# Side-chain replacements in a nanobody directed at a chagasin domain protein

The target was a proteinase inhibitor I42 chagasin domain-containing protein from Acetobacteraceae.

Target sequence: MKKLIVFLAIMIPNIAFADDGAITSKVNDTFNFELKSNPSTGYGWMIKKIPDNVVLFSMSYIPSKDCENGMAGCGGVERFYFKSIKAGSGKIELKYGRAFESLPKESTFKYVNVTK

Starting nanobody (VHH), numbered sequentially rather than by an antibody scheme: QVQLQESGGGLVQAGSSLRLACAATGSILRILEMGWYRQAPGKQRGMVAIISSGGSTNYADSVKGRFTISRDNAKNTVYLQMNSLKPEDTATYYCHALVLTRSGGGIVPDNYWGQGTQVTVSS

The two are predicted to dock like this:
Amino acid sequence: MKKLIVFLAIMIPNIAFADDGAITSKVNDTFNFELKSNPSTGYGWMIKKIPDNVVLFSMSYIPSKDCENGMAGCGGVERFYFKSIKAGSGKIELKYGRAFESLPKESTFKYVNVTK
Amino acid sequence: QVQLQESGGGLVQAGSSLRLACAATGSILRILEMGWYRQAPGKQRGMVAIISSGGSTNYADSVKGRFTISRDNAKNTVYLQMNSLKPEDTATYYCHALVLTRSGGGIVPDNYWGQGTQVTVSS
Repeated sequence: MKKLIVFLAIMIPNIAFADDGAITSKVNDTFNFELKSNPSTGYGWMIKKIPDNVVLFSMSYIPSKDCENGMAGCGGVERFYFKSIKAGSGKIELKYGRAFESLPKESTFKYVNVTK
Repeated sequence: QVQLQESGGGLVQAGSSLRLACAATGSILRILEMGWYRQAPGKQRGMVAIISSGGSTNYADSVKGRFTISRDNAKNTVYLQMNSLKPEDTATYYCHALVLTRSGGGIVPDNYWGQGTQVTVSS
């Protein structure tokens, strides 16, 4: 079955934002999101860019249940905690790699809409 | 999806050699790491050897000097050459890959495992 992809008609003609999965928040509220990760080998999420309407204040790694007994080669999630400080729309850009290697080309974005 | 296909296990006498192979197939954006882990009955799964996309390797102390990991980038295949095998090397050997895939609007790193291949070393 082919799904029809719907773009928001109110977007700037040269820029289209997918509304699915956008995080909504109010000024002074906090939000978080998780991304799959396997940090046992030095790989992790690096934040490349944060829009000026939010601030990162904490991050944590949560291993999957498969890791509870020290089993090697398992993974989990990285959770990122943000505070919304100004109304507006923006996107958080993240890359997955190791800190001692060249920055990878691929990115994931988390879109954030902050209301008063 | 990503699949790992292992081959090369078996029953051998102590002092013998075996070569394991593991091929990764499917929707792969980038293989970040491949390697071999092993699990003996009643034990936890442990790292044997890993090789990164850049070619750097890491080995468990118990196999250093006897085992060699290598990869063929064109075939998305990793090999484990196991020399001077000991009864203590008896285990199920699992291929592992850390693979970056594209899903929806983003990239997703995830772990993939083979079904395992048995290596048995008799004294």

All structures and binding outcomes described here were computed, and none was measured.

## The target surface around Tyr43 and Tyr96

In the first trial, modeling suggested that, upon the replacement L32F in CDR1, the binder lost affinity for the target. Leu32 had rested against the target's Tyr43 and Tyr96 while its backbone formed a hydrogen bond to Tyr43. With phenylalanine there, the binder could not be placed reliably. The larger, more rigid side chain may have been hard to accommodate in this sequence, although no dependable structure showed why. The starting design remained the baseline, the best design so far and the one on which the next trial was built.

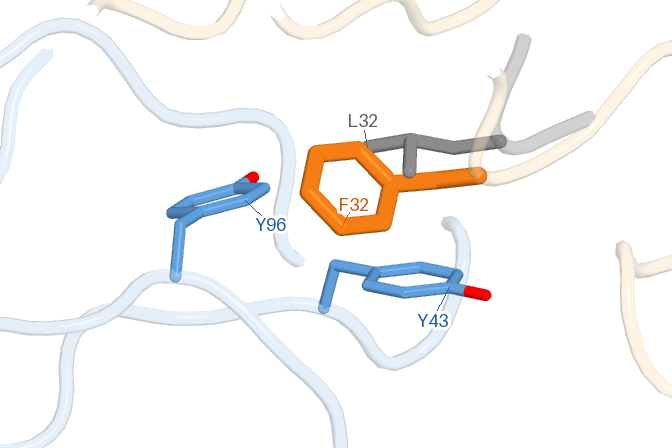
The L32F replacement beside target Tyr43 and Tyr96, with the old side chain in gray, the new one in orange and target residues in blue. In every panel, a dashed line is a polar contact in that particular model; the discussion ignores those that don't recur across predictions.

P109A, in CDR3, was a predicted loss for binding. Pro109 had lain against the target's Trp45 and Tyr96, whereas the alanine variant had no well-defined binding mode. A proline ring fits well against aromatic faces and also restricts the backbone, so the replacement may have both removed nonpolar contact and loosened the loop. Proline was retained.

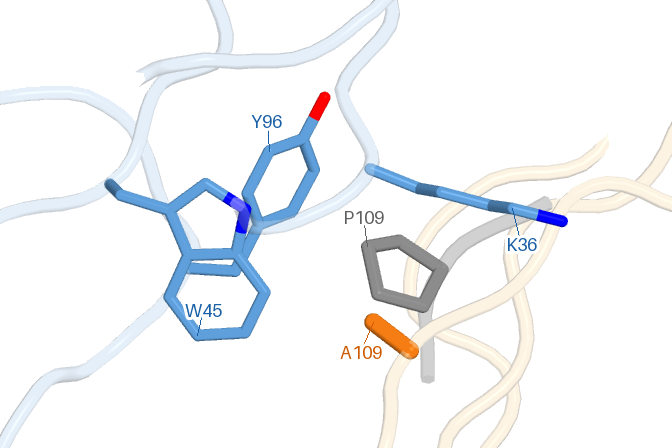
The P109A replacement, with target Lys36, Trp45 and Tyr96.

Variant I50V, altered in CDR2, behaved in the model as a binder roughly equivalent to the baseline. Ile50 had only grazed the target's Thr41, and valine, shorter by one carbon, made no persistent contact. The binder's Leu98 also lost its contact with target Asn38. These contacts apparently contributed little, and the baseline was left unchanged.

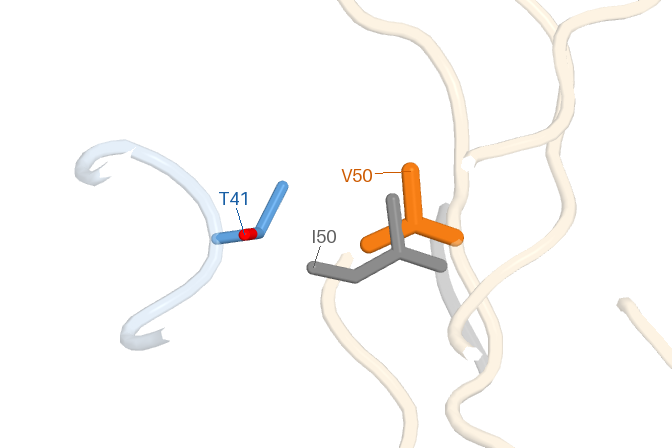
The I50V replacement near target Thr41.

The pairing of L32F in CDR1 with V108T in CDR3 was predicted to be an improvement, and it became the baseline. Phe32 kept the backbone hydrogen bond to target Tyr43 and the contacts with Tyr43 and Tyr96. The binder's new Thr108 settled against target Lys36, which valine had scarcely reached; threonine is similar in shape but more polar, and may have been a better neighbor for lysine. Elsewhere, the binder's Arg30 gained contact with target Pro104, and its Ile107 lost a backbone hydrogen bond to the target's own Thr108.

Because L32F alone had fared worse, threonine evidently helped when phenylalanine was present. V108T was not tried alone, so this trial could not show what phenylalanine itself contributed.

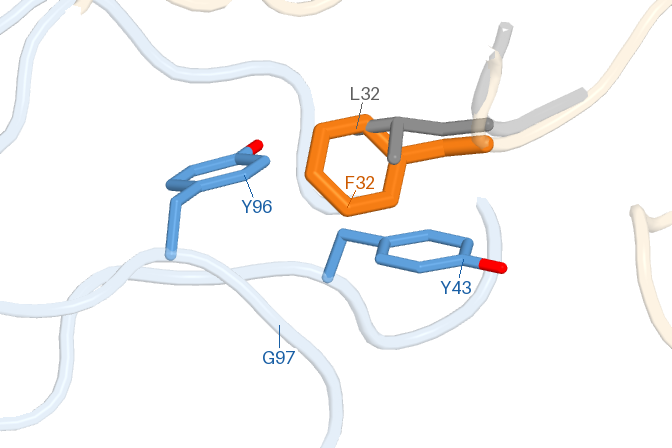
The L32F replacement of the paired trial, with target Tyr43, Tyr96 and Gly97.

## CDR1, CDR2 and the target's polar loop residues

Modeling suggested that R30D, in CDR1, cost the binder affinity. Arg30 had formed a salt bridge with target Glu106 and leaned on Pro104, but the aspartate variant gave no trustworthy complex. Reversing the charge probably set a carboxylate near the acidic Glu106, and the short side chain would have offered little surface to the proline. The replacement was not kept.

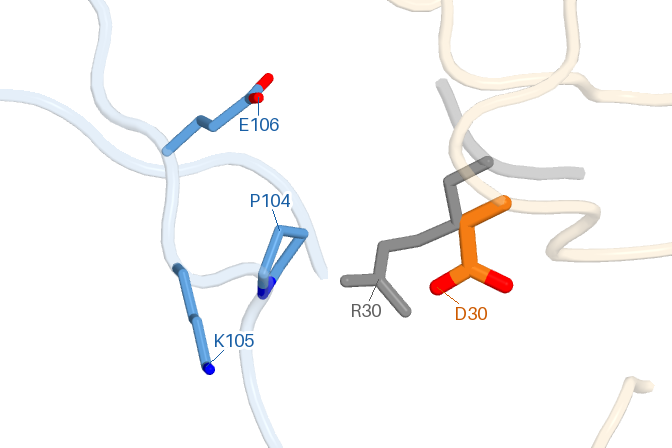
The R30D replacement, with target Pro104, Lys105 and Glu106.

S56G, in CDR2, was a computed loss for binding and was also set aside. Ser56 had made only glancing contact with target Arg98, and glycine made none that lasted. So small a change in contacts did not explain the result, though added flexibility in the loop was one possible cause.

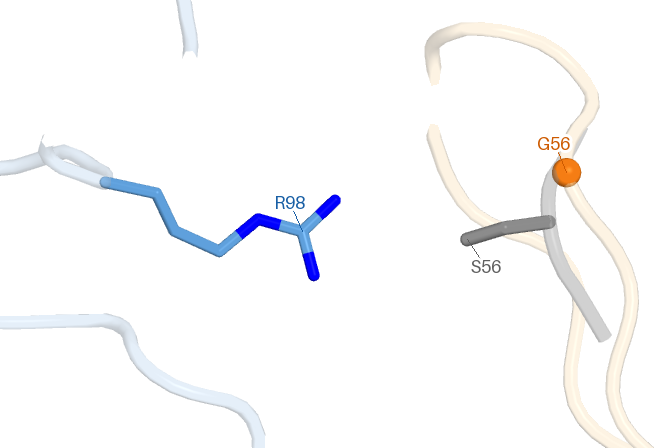
The S56G replacement near target Arg98.

Variant E33Q, in CDR1, was predicted to bind about as well as the baseline. Glu33 had rested on target Thr41 and formed a hydrogen bond with it, and glutamine did the same. An amide can accept a hydrogen bond from a hydroxyl group much as a carboxylate can, so this contact did not appear to need a charge. The baseline kept Glu33.

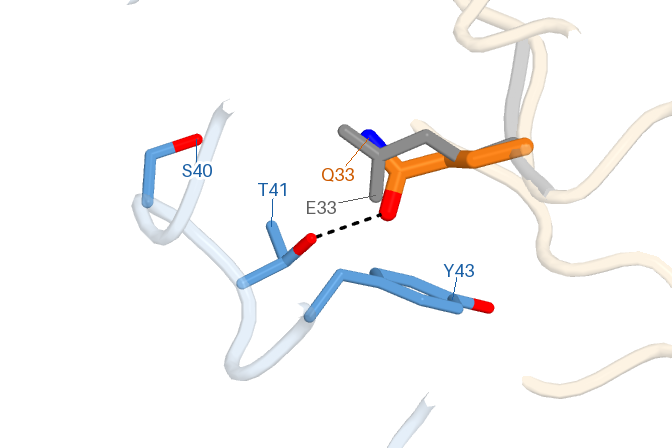
The E33Q replacement, with target Ser40, Thr41 and Tyr43.

L29Y, also in CDR1, was a large predicted setback. Leu29 only brushed target Glu106 in the baseline, yet the tyrosine variant could not be positioned with any certainty. Such a marginal contact did not account for the size of the loss. Residues in this part of CDR1 often pack into the antibody domain itself, so the leucine may have been supporting the shape of the loop. It stayed in place.

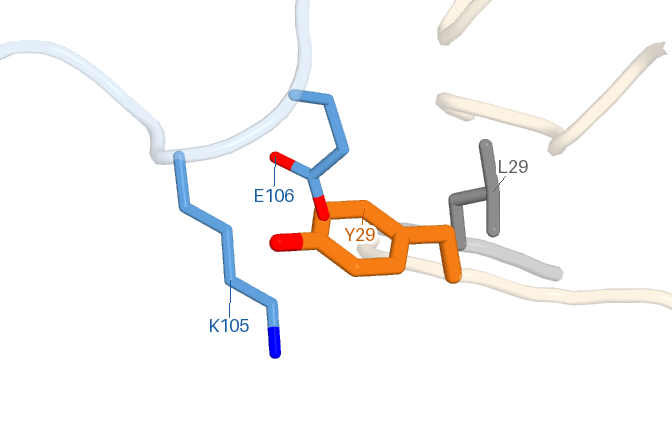
The L29Y variant laid onto the earlier design's pose, with target Lys105 and Glu106.

## Around target Asn38, Pro104 and Glu106

Upon L98H in CDR3, the modeled binder lost a great deal of affinity. Leu98 had been seated against the target's Asn38 and Tyr43, and no reliable bound arrangement emerged with histidine. A flat, polar imidazole was presumably a poor substitute for a branched hydrocarbon beside the tyrosine ring, particularly if its nitrogens were buried without hydrogen-bonding partners. Leucine was retained.

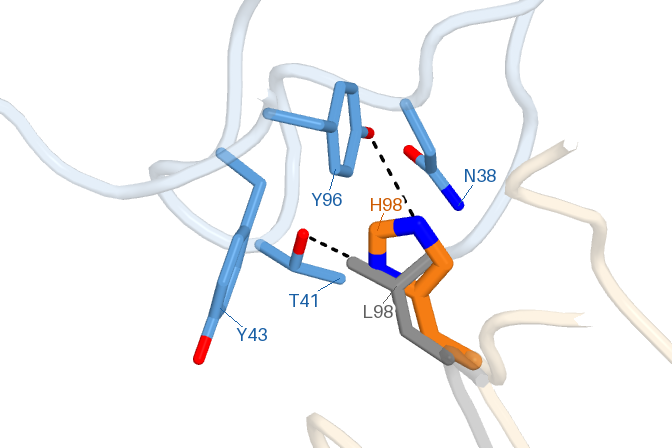
The L98H replacement among target Asn38, Thr41, Tyr43 and Tyr96.

L29N, in CDR1, was a large loss for predicted binding and was discarded. The light contact between Leu29 and target Glu106 again offered little explanation, and the variant had no settled position on the target. Both a larger aromatic residue and a small polar one had now fared badly here, which suggested a need for the shape and hydrophobicity of leucine, perhaps within the binder's own fold.

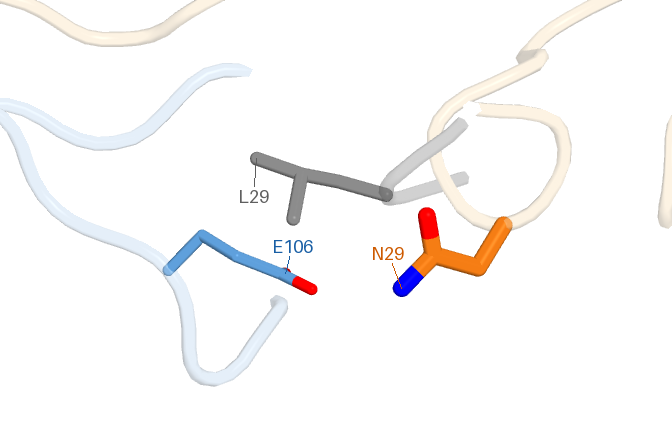
The L29N variant superimposed on the earlier design's pose, with target Glu106.

Variant N111D, in CDR3, behaved as an improved binder in the predictions and became the baseline. Like asparagine, Asp111 lay against target Asn38 and formed a hydrogen bond to it. Contacts were lost between binder Ile107 and target Trp45, and between binder Thr108 and target Lys36, so the gain was not explained by added contact. A carboxylate may simply have been the stronger acceptor for the hydrogen bond with Asn38.

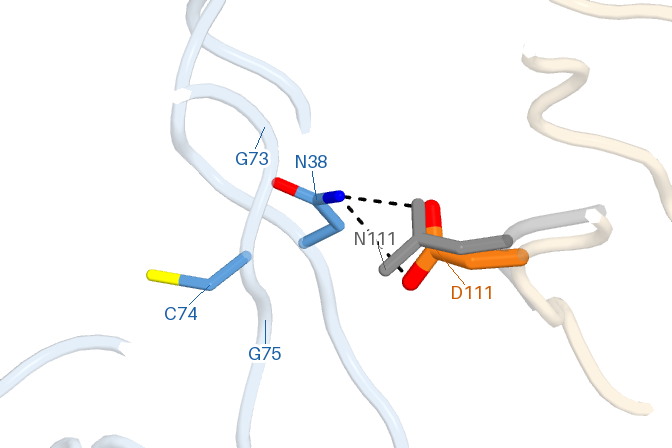
The N111D replacement, with target Asn38, Gly73, Cys74 and Gly75.

R30Y, in CDR1, was a predicted improvement and was carried forward. Tyr30 gave up the salt bridge to target Glu106 but stayed against Pro104, which the binder's Phe32 and Leu100 now reached as well. Meanwhile, the binder's Leu100, Leu98 and Gln44 lost their packing against target Glu106, Asn38 and Asn69, respectively.

The aromatic and aliphatic side chains gathered around the proline plausibly outweighed these losses. Since both tyrosine and aspartate removed the arginine, the earlier result with R30D probably reflected the negative charge or small size of aspartate more than the missing salt bridge.

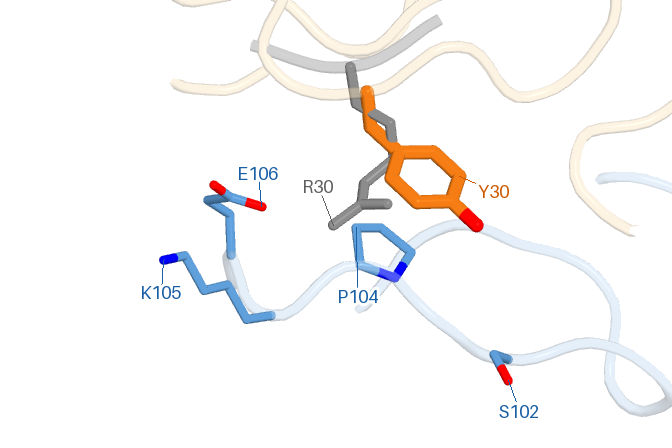
The R30Y replacement, with target Ser102, Pro104, Lys105 and Glu106.

## The target's Glu101 loop and the Tyr43 patch

Modeling suggested that, with S52G in CDR2 and L100Q in CDR3 together, the binder lost much of its affinity. Ser52 had formed a hydrogen bond with target Glu101, and Leu100 had been in contact with Pro104. The variant yielded no credible complex. Glycine removed the hydroxyl group and glutamine brought a polar amide to a nonpolar contact, so either replacement, or both, could have been responsible. Neither was kept.

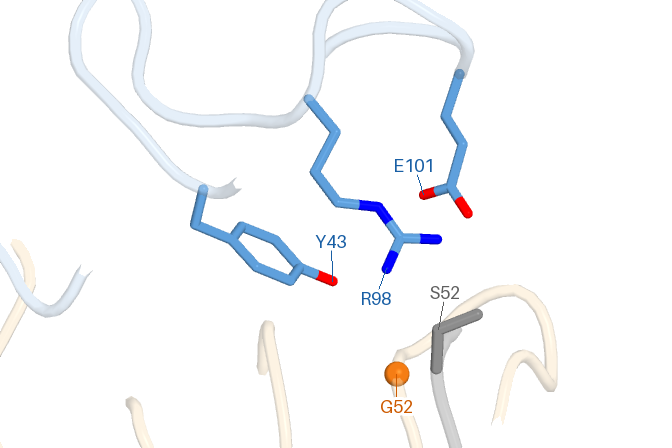
The S52G replacement, with target Tyr43, Arg98 and Glu101.

E33Q, tried again in CDR1 on the current baseline, was a computed gain for binding and was adopted. Glutamate and glutamine each formed a hydrogen bond with target Thr41 and lay against Thr41 and Tyr43, so the contacts did not distinguish them. The same replacement had made little difference before N111D and R30Y were introduced, when residue 33 was not packed against Tyr43. If the position had since become more enclosed, a neutral amide would have been less costly to withdraw from water than a carboxylate.

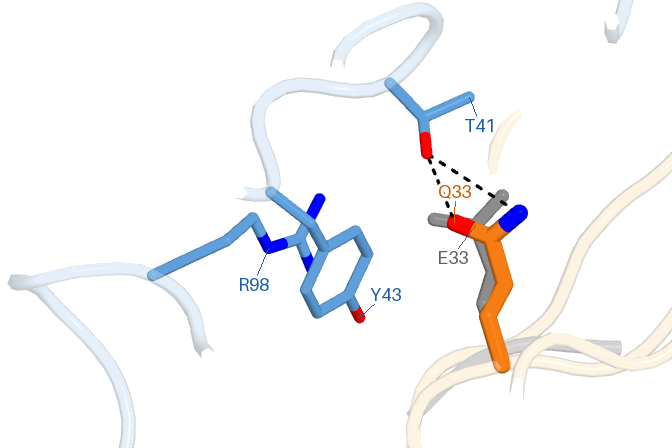
The E33Q replacement, with target Thr41, Tyr43 and Arg98.

Variant L100Y, in CDR3, behaved as a compromised binder in the model. Leu100 had contacted target Pro104, whereas tyrosine also reached Tyr96 and Glu106 and formed a hydrogen bond to the backbone of Tyr96. The binder's Leu29, however, lost contact with Glu106. The bulkier ring may have disturbed the neighboring CDR1, or its hydrogen bond may not have repaid the cost of burying a hydroxyl group. More extensive contact did not mean a better design, and leucine remained.

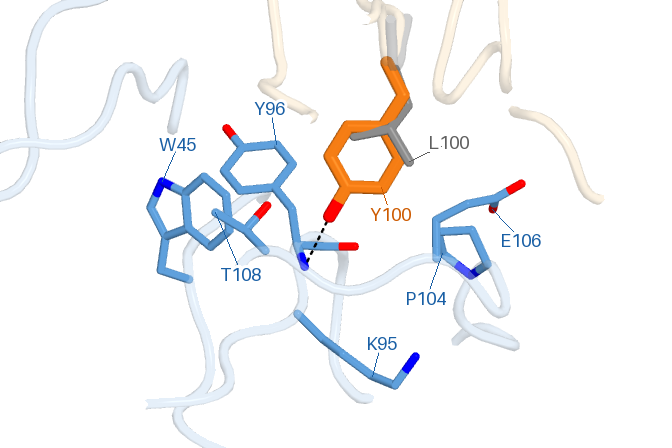
The L100Y replacement among target Trp45, Lys95, Tyr96, Pro104, Glu106 and Thr108.

S52I, in CDR2, was predicted to be a severe setback and was not retained. Isoleucine still touched target Glu101 but could not supply the hydrogen bond that serine had made, and the binder's Gln33 lost contact with target Tyr43. A bulky hydrocarbon probably shielded the carboxylate from water without giving it a partner. This single replacement showed that position 52 was sensitive, although it did not establish which change had harmed the earlier S52G and L100Q pair.

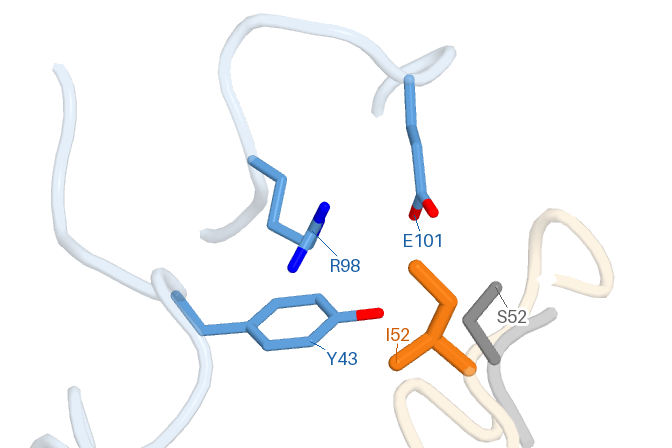
The S52I replacement, with target Tyr43, Arg98 and Glu101.

Modeling suggested that, upon the reversion F32L in CDR1, the binder lost affinity for the target. Leucine preserved the backbone hydrogen bond to target Tyr43 and the packing against Tyr43 and Tyr96, but fell short of Gly97 and Pro104. New contacts from the binder's Leu100, Ile107 and Pro109 to target Tyr96, Ser107 and Lys36, respectively, did not make up the difference. Phe32 therefore contributed in this background, probably by spanning the surface between the tyrosines and the proline, even though it had been unfavorable alone in the starting design. It was kept.

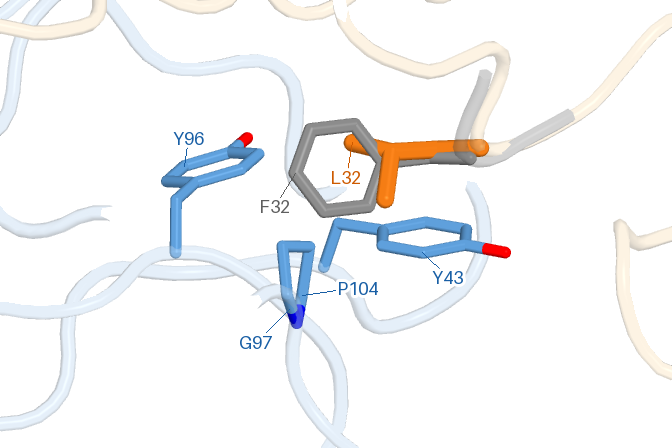
The F32L replacement, with target Tyr43, Tyr96, Gly97 and Pro104.

## The interface as a whole

The best design carried R30Y, L32F, E33Q, V108T and N111D. Its predicted binding was far better than that of the starting nanobody, and its interface was modeled with confidence.

Final sequence: QVQLQESGGGLVQAGSSLRLACAATGSILYIFQMGWYRQAPGKQRGMVAIISSGGSTNYADSVKGRFTISRDNAKNTVYLQMNSLKPEDTATYYCHALVLTRSGGGITPDDYWGQGTQVTVSS

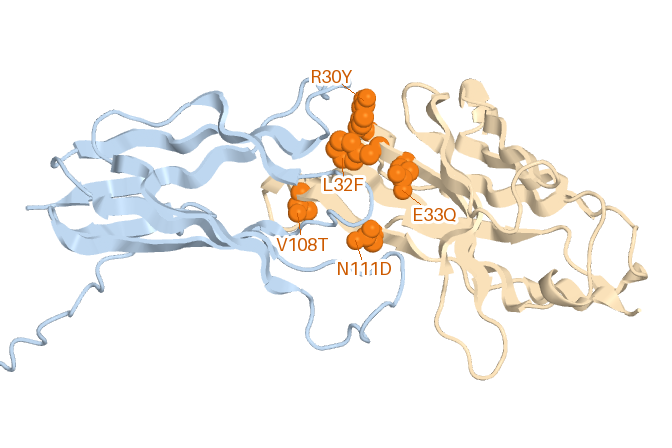
The whole final complex, with the target in pale blue, the binder in pale orange and the side chains that differ from the start as orange spheres.

The predictions favored a binder that covered the target's Tyr43, Trp45, Tyr96 and Pro104 with well-fitted, largely nonpolar side chains. On the binder, these were aromatic rings at positions 30 and 32, leucines at 98 and 100, and proline at 109. The benefit of Phe32 was seen only in designs that also carried threonine at binder position 108. Leucine was strongly preferred at position 29 despite its modest contact with the target.

Around this patch, the predictions favored specific hydrogen-bonding partners: Ser52 for target Glu101, Asp111 for target Asn38 and, in the later background, a neutral Gln33 for target Thr41. The modeled interface also included a salt bridge from binder Asp110 to target Lys36 and a backbone hydrogen bond from binder Ile107 to target Thr108. The framework residues Tyr37, Gln44, Arg45 and Trp113 met the target loop from Asn69 to Gly73. Neither they nor Asp110 and Ile107 were varied, so the preferences at those positions remained unknown.

The predictions disfavored aspartate at binder position 30, tyrosine or asparagine at 29, histidine at 98, tyrosine at 100 and isoleucine at 52. They also disfavored glycine at 56 and alanine at 109, either of which could have loosened a loop. Overall, they favored side chains matched in size and polarity to their surroundings over those that merely added contacts, and the value of a replacement could change with the rest of the sequence.